# Substitutions in a minibinder against an HxlR-family regulator

The target is an HxlR-family transcriptional regulator from Actinomycetes: MGQLKDAQAGTDSEARCQIVRSLDIVGEKWSLLIVRDALRGNTRFSEFRDSLGAPSDILATRLAKLVEAGVLEKRAYREPGSRERSSYHLTESGQGLALVIGALVQWGDEFHPYSGGASSRMVDAHDREPVELAFVTASGEALGPDEVSFVPGPAARVTW

The starting design is a helical minibinder of 76 residues: MSAEEIKEMVKKLIEDVEKELVAGAVSEEQREQIEKDARIFFGVLDALYEEDDIELAEKIVTRELKEYYKEIKALQ

Predicted structure:
């Protein structure tokens, strides 16, 4: 609790860094793995717990924070003969983190490959054709990472 | 402590924060952060009670509420 206040008070309000803001949402252990599992179709607390092996208090905290940030939303469900429970579903914002997950997979496969090849693949959801991430120009030209620069945008409060 | 008792404590904390906001000791940004954290507390409480982890829920929420009262008192 106090750790979030310290991070927000120290840097983000002066420098306006979206990486800092994003890490405040997904930078703790388990947070991106929860998003990964949600992209795979998991929605229930027990599914996340069984997949990740996270302690229940940590998992509950991560899920609650992702809900508060608008990455997940809670929905009610009820099985026959059981009490109402919560399930956790990606929002539009949460679905957008597929790009972050894909970038981590692609970077890892390039620079830290397994000996048997890729452990997962990214495909078009409709026709199952392979896809990859790239920086593209307005005309559709793909650029490599060494051809891209990060520069201040119109919302920057400091020049760097 | 029961879920009802914890929820009542959080409700009273929010009332105290609103009084300090009117008095000028708490900023609107601070109030918003406290309310955000309260929603997170409720979410943790809900998840752990649904999984029958009642003792763990109580421990976490009690610890976090103590931290919030400490922070509010420091503003006075």

All structures and binding effects here are computed rather than measured, so they may be mistaken.

## The site

The target's helices present Phe45, Arg49 and a stretch from Ser56 to Glu68. Its strands add Lys74, Arg85 and Ser86, and its N-terminal loop lies alongside.

Binder helix 2 supplies most of the starting interface. Its Lys36, Arg39 and Ile40 gather around target Glu68, while its Val44 and Leu48 cover target Ala60. Further along, binder Glu50 and Glu51 meet target Arg85. From helix 3, binder Leu56 and Ile60 rest against target Asp57.

Each step modifies the current lead, the best design up to that point.

## Step 1: R39I, E50D and E51M

In terms of predicted binding, R39I with E50D and E51M is a large setback from the starting design. Binder Ile39 still touches target Glu68 but cannot form arginine's salt bridge. Binder Met51 keeps contact with target Phe45 but gives up the salt bridges to Arg49 and Arg85. The shorter binder Asp50 retains a hydrogen bond to the target's Ser86 backbone, losing those to the Ser86 side chain and Arg85. Lost polar pairing is a likely cause, though no single substitution can be blamed.

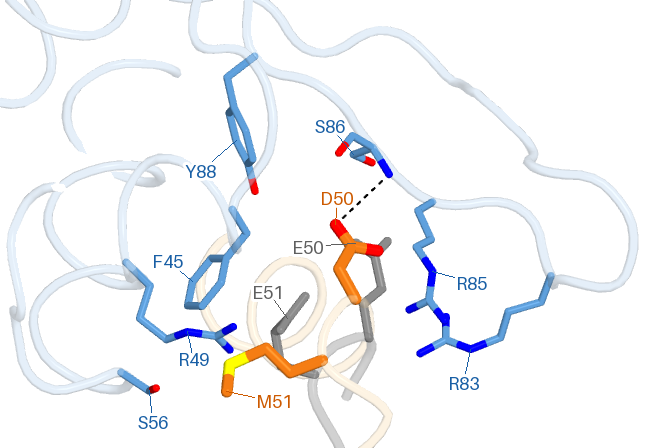
E50D and E51M near target Phe45, Arg49, Arg85 and Ser86, with old side chains gray, new ones orange and target residues blue. These views use one predicted model apiece and draw its polar contacts as dashes; a bond that most other predictions lack is treated as absent in the text.

## Step 2: E50Y

Versus the current lead, E50Y is predicted to bind far worse. Binder Tyr50 keeps the packing and backbone hydrogen bond with target Arg85, but loses glutamate's hydrogen bonds to the backbone and side chain of target Ser86. This suggests that a carboxylate suits the strand better than a bulky phenol does.

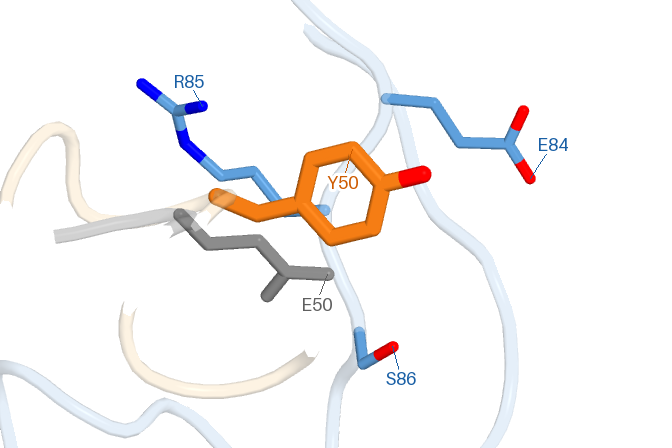
E50Y beside target Glu84, Arg85 and Ser86.

## Step 3: K7Y

Once K7Y is made, the modelled interaction with the target is strengthened. Position 7 lies in binder helix 1, where neither lysine nor tyrosine makes lasting contact with the target. Binder Ala47 gains packing on target Ala60, but the contacts offer no direct explanation. K7Y is carried forward.

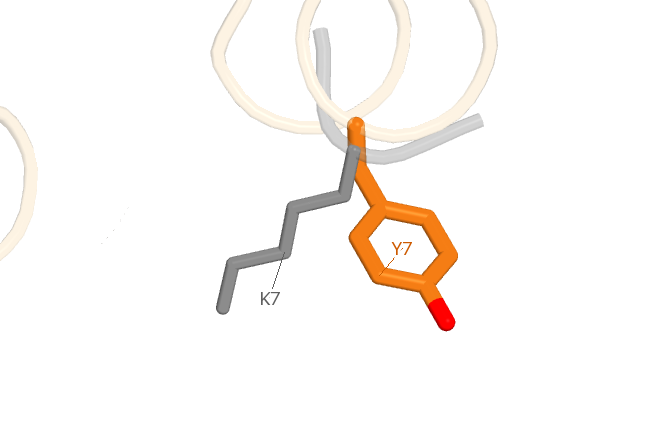
K7Y, with no target residue close enough to draw.

## Step 4: E51K

With E51K, predicted binding drops sharply. Binder Glu51 packs against target Phe45 and forms salt bridges with target Arg49 and Arg85, whereas the lysine variant cannot be placed reliably on the target. Repulsion between the new positive charge and those arginines is a reasonable inference.

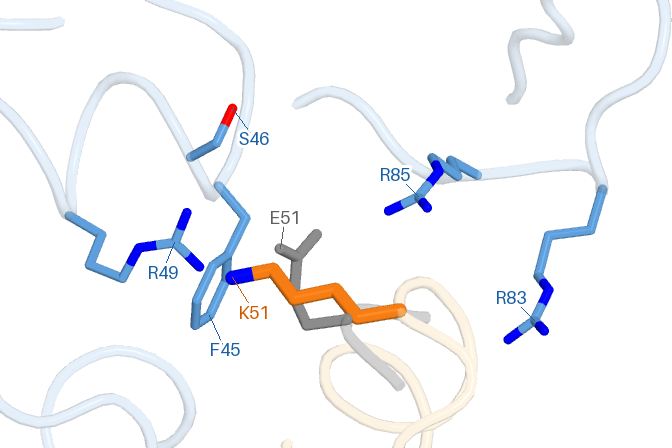
E51K laid onto the earlier design's pose, near target Phe45, Arg49 and Arg85.

## Step 5: I60F

In terms of computed binding, I60F is an improvement over the current lead. Both side chains reach from binder helix 3 to target Asp57, and the larger ring may cover that surface more fully. Binder Leu56 regains its starting contact with Asp57, while binder Asp46 loses its salt bridge to target Lys74 and binder Ala47 leaves target Ala60. I60F joins K7Y in the current lead.

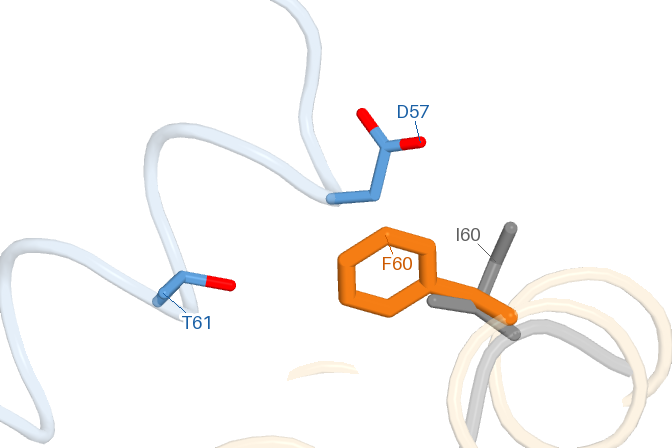
I60F beside target Asp57 and Thr61.

## Step 6: E71K

Versus the current lead, E71K is expected to bind about equally well. Binder Glu71, in helix 3, only grazes target Leu4, and lysine makes no persistent contact. Reversing a charge this peripheral seems to matter little, and the substitution is not kept.

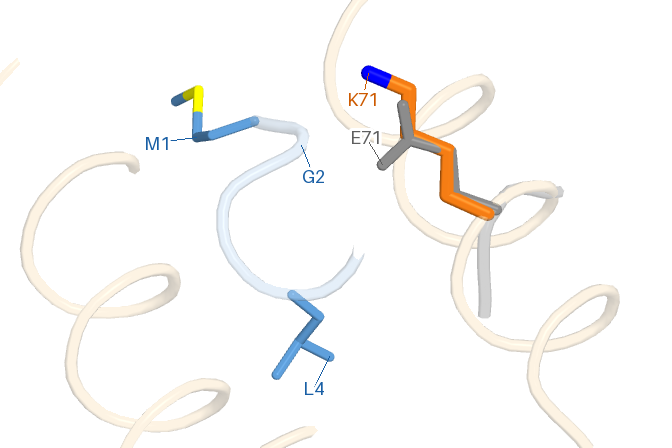
E71K near target Met1, Gly2 and Leu4.

## Step 7: E51A, I72L and L75G

Once E51A, I72L and L75G are made, the predicted interaction is undermined. Binder Ala51 still touches target Phe45 but forms no salt bridges, although binder Asp52 picks up target Arg85. In helix 3, the new Leu72 and Gly75 let go of target Leu4, which Ile72 brushes and Leu75 packs against in the current lead. The binder also shifts and loses further contact with target Met1 and Leu4. The losses in these regions cannot be separated, and the set is dropped.

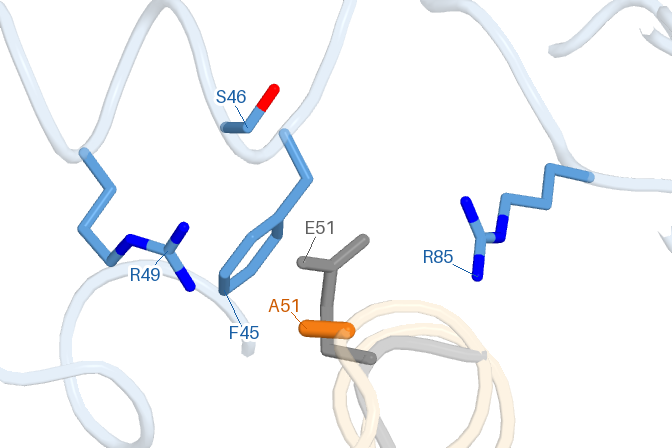
E51A near target Phe45, Arg49 and Arg85.

## Step 8: V44L, L48E and E51L

Predicted binding falls steeply with V44L, L48E and E51L, and no dependable bound arrangement emerges. In the current lead, binder Val44 sits on target Ala60 and Thr61, and binder Leu48 on target Ser56, Asp57 and Ala60. Extra bulk at 44, a negative charge facing Asp57 and removal of the binder's Glu51 carboxylate could each contribute.

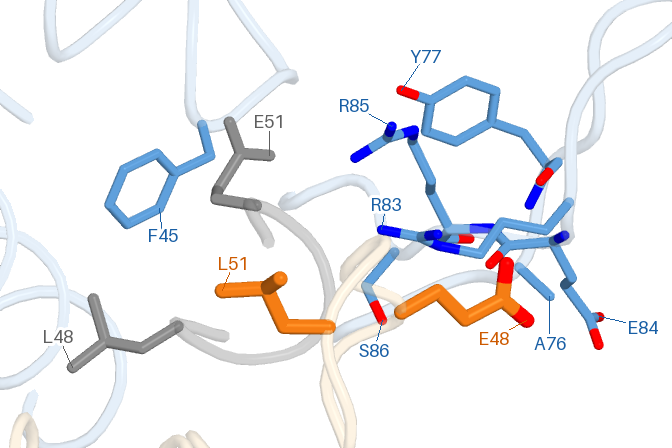
L48E and E51L laid onto the earlier design's pose, with target Phe45, Arg83 and Arg85.

## Step 9: L48W

In terms of predicted binding, L48W is a step backward. Binder Trp48 still touches target Ser56 and Asp57 but lacks leucine's contact with Ala60. Other helix 2 residues lose their packing on target Met1 and Leu4. The indole may be too large to settle where leucine does.

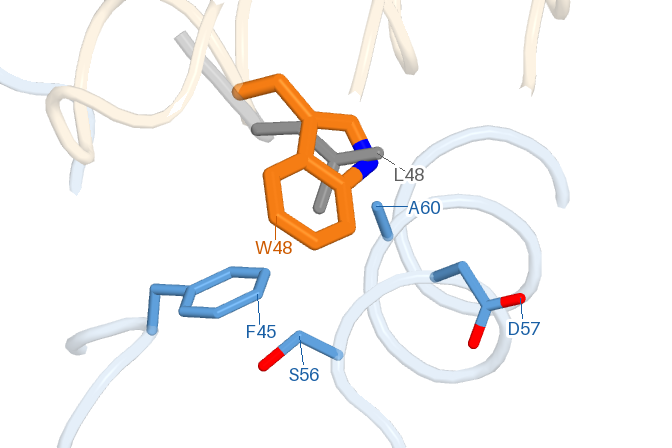
L48W among target Phe45, Ser56, Asp57 and Ala60.

## Step 10: Q30R

Versus the current lead, Q30R is computed to bind worse. Binder Gln30, in helix 2, lies against target Ala7 and Gln8, whereas arginine finds no stable partner. Packing on target Leu4, Met1 and Glu68 also thins, despite regained contacts with target Lys74 and Ala60. The longer, charged side chain appears to suit the target's N-terminal segment less well.

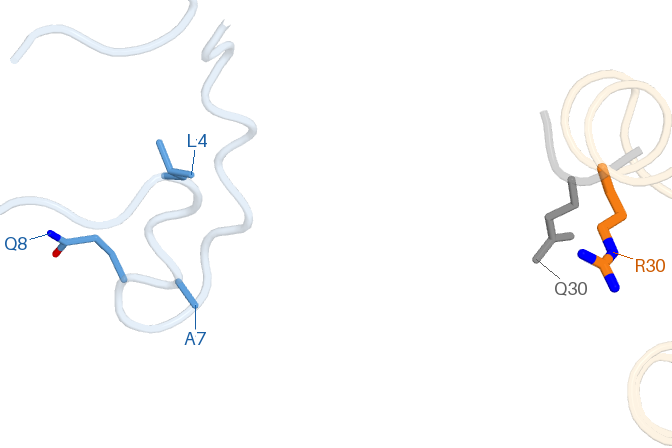
Q30R near target Leu4, Ala7 and Gln8.

## Step 11: S27L

Once S27L is made, the modelled interaction weakens. Neither residue at this binder loop position holds on to the target. Elsewhere, binder Phe60 leaves target Asp57, while new contacts include a salt bridge from binder Arg63 to that aspartate. Leucine may suit the loop less well than a small polar residue, but the contacts do not settle the cause.

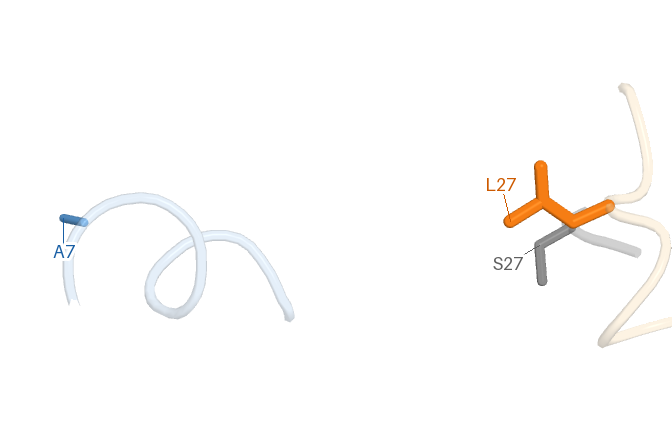
S27L with target Ala7.

## Step 12: Q33A, D37I and R39S

With Q33A, D37I and R39S, all in helix 2, expected binding goes down a long way. Binder Ala33 loses glutamine's packing on target Leu4 and Ala7, and binder Ile37 loses aspartate's faint contact with target Met1. Binder Ser39 scarcely reaches target Glu68 and cannot form a salt bridge. As in step 1, losing Arg39 accompanies a large decline, but neither step isolates it.

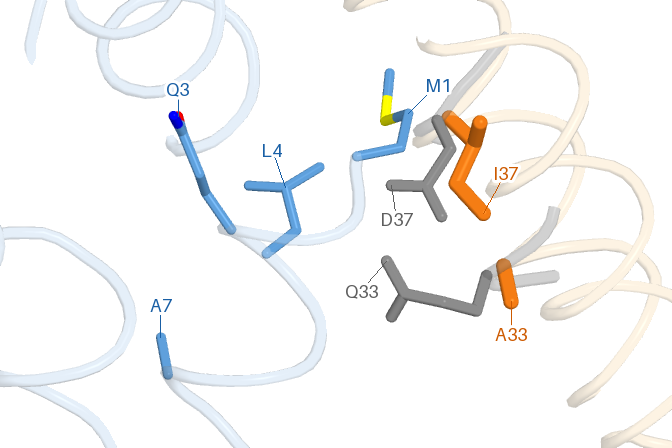
Q33A and D37I near target Met1, Gln3, Leu4 and Ala7.

## Step 13: Y68D

In terms of modelled binding, Y68D falls behind the current lead. Binder Tyr68, in helix 3, packs against target Leu4, and aspartate does not. Other contacts with target Leu4, Met1 and Asp57 also disappear, although polar ones form with target Lys74 and Ser56. A short, charged side chain is probably a poor replacement for a ring beside leucine.

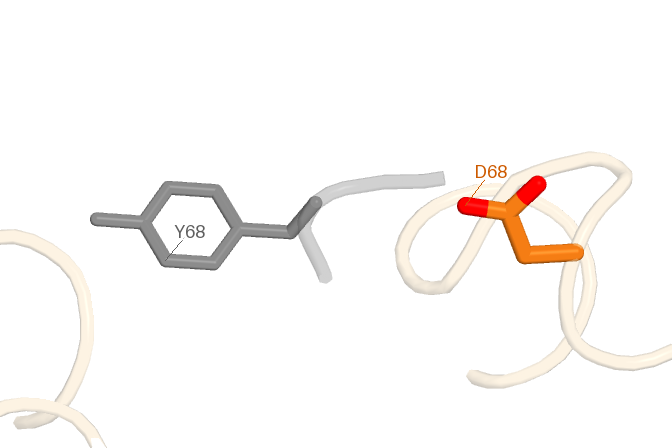
Y68D with the old binder laid onto the new pose and no target residue close enough to draw.

## Step 14: L48P

Versus the current lead, L48P is predicted to bind far worse. The variant has no trustworthy placement on the target, so its contacts are unknown. Proline lacks a backbone amide hydrogen and may distort binder helix 2, besides removing the leucine that covers target Ser56, Asp57 and Ala60.

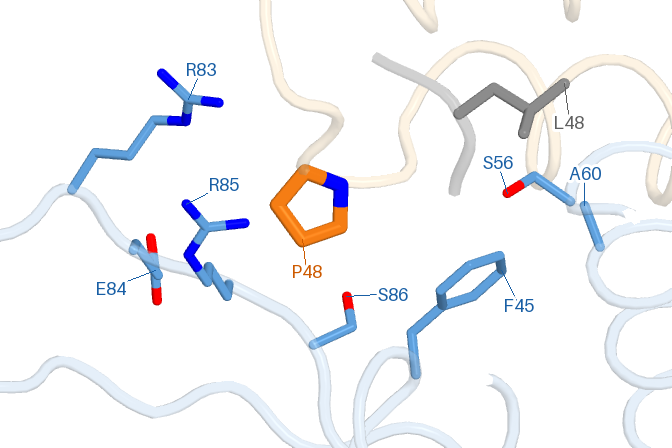
L48P laid onto the earlier design's pose, with target Phe45, Ser56, Ala60 and Arg85.

## Step 15: V22I, S27N and F42L

Once V22I, S27N and F42L are made, the predicted interaction is strengthened. These binder positions lie in helix 1, the following loop and helix 2, and none has sustained target contact before or after. Binder Ala47 regains target Ala60 and binder Asp52 gains a salt bridge to target Arg85, while some packing on target Leu4 is lost. An indirect adjustment of the binder's helices is plausible, with no individual credit assignable. All three are carried forward.

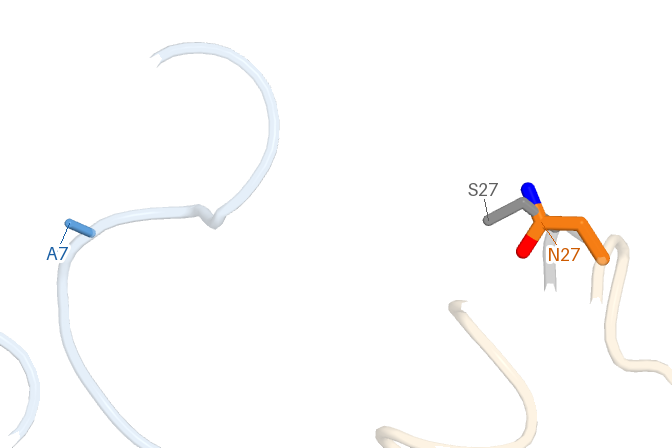
S27N with target Ala7.

## Step 16: L56K

With L56K, computed binding stays about level. Like leucine, binder Lys56 packs against target Asp57 from helix 3, and it adds a hydrogen bond to target Ser56. The cost of taking water away from lysine may offset that bond. The current lead keeps Leu56.

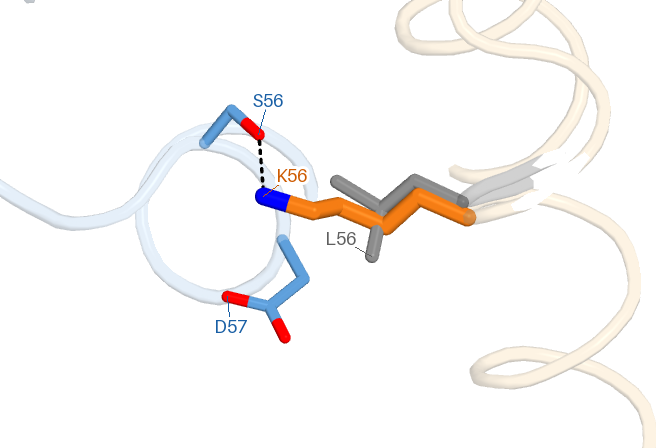
L56K beside target Ser56 and Asp57.

## Step 17: E50D, E51A and E64K

In terms of predicted binding, E50D with E51A and E64K is neither a clear gain nor a clear loss. Binder Ala51 keeps target Phe45 but loses the salt bridges, and binder Lys64 loses glutamate's contact with target Met1. Binder Asp50 gives up the target's Ser86 side chain, yet holds its backbone and Arg85 and adds a salt bridge to target Arg83. Binder Asp46 also pairs with target Lys74 again. These acids, along with binder Asp52, may compensate for the missing Glu51. The set is not kept.

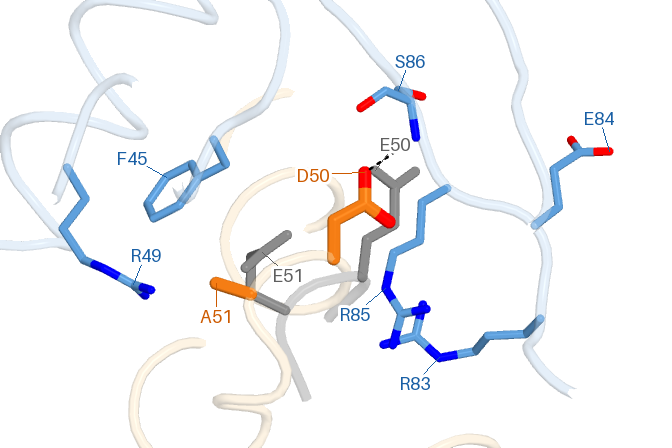
E50D and E51A near target Phe45, Arg49, Arg83, Arg85 and Ser86.

## Step 18: I40Y

Versus the current lead, I40Y is expected to bind worse. Binder Ile40, in helix 2, nestles against target Ala64, Lys65 and Glu68. Tyrosine keeps Ala64 and Lys65 but trades Glu68 for target Thr61. The long ring seems to fit this helical surface less well than a compact, branched side chain.

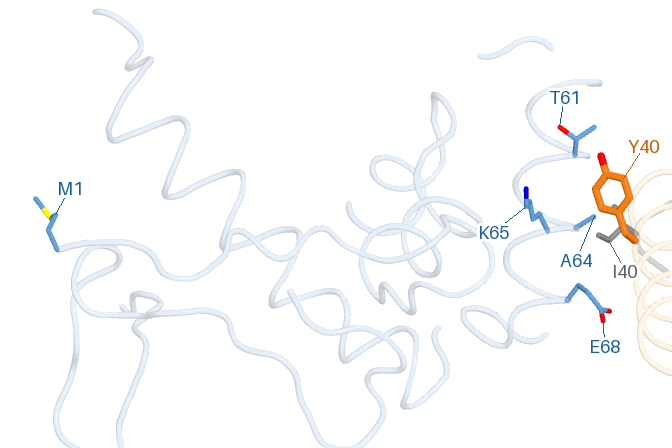
I40Y among target Thr61, Ala64, Lys65 and Glu68.

## Step 19: I40V, L56M and F60L

Once I40V, L56M and F60L are made, the modelled interaction is roughly preserved. Binder Val40 loses target Ala64 but keeps Lys65 and Glu68. Binder Met56 and Leu60 remain on target Asp57, with methionine also reaching target Ser56. These conservative changes appear tolerable together, though opposing effects could cancel. The current lead is unchanged.

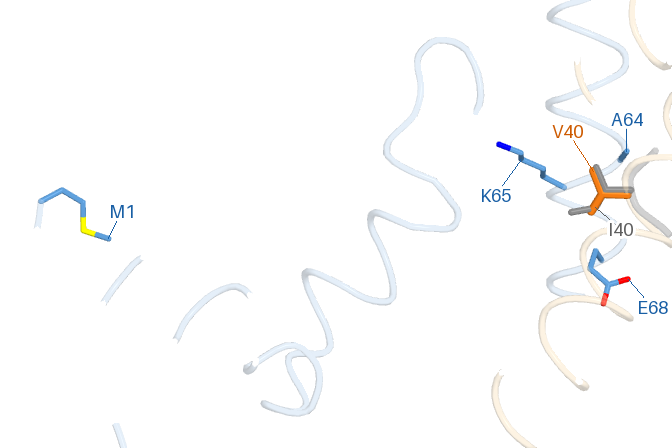
I40V near target Ala64, Lys65 and Glu68.

## The resulting design

The best design comes from step 15 and carries K7Y, V22I, S27N, F42L and I60F. It is predicted to bind far better than the start, although among these substitutions only Phe60 steadily touches the target.

Its sequence is: MSAEEIYEMVKKLIEDVEKELIAGAVNEEQREQIEKDARIFLGVLDALYEEDDIELAEKFVTRELKEYYKEIKALQ

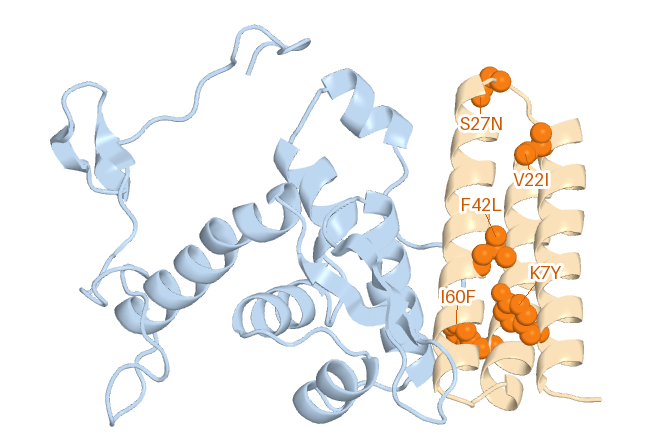
The whole final complex, with the target pale blue, the binder pale orange and side chains that differ from the start as orange spheres.

## What this target wants from a binder

The predictions favor compact hydrophobic side chains along binder helix 2: Ile40, Val44, Ala47 and Leu48 cover target Phe45 and the stretch from Ser56 to Glu68. They disfavor tyrosine at 40 and tryptophan or proline at 48. Binder Arg39 appears worth keeping opposite target Glu68, though that evidence comes only from combined substitutions.

They also favor acidic residues at binder positions 50 to 52, facing target Arg49, Arg83 and Arg85, with a carboxylate at 50 to hydrogen-bond to target Ser86. Tyrosine at 50 and lysine at 51 are strongly disfavored. Alanine at 51 is tolerated in one combination where neighboring acids engage the arginines.

At the edges, the predictions prefer phenylalanine to isoleucine at binder position 60, against target Asp57, while position 56 is more permissive. They favor keeping binder Gln30 and Tyr68 against the target's N-terminal segment and avoiding leucine at binder position 27. Positions away from the interface deserve attention too, since binder Tyr7 improves predicted binding without any lasting target contact.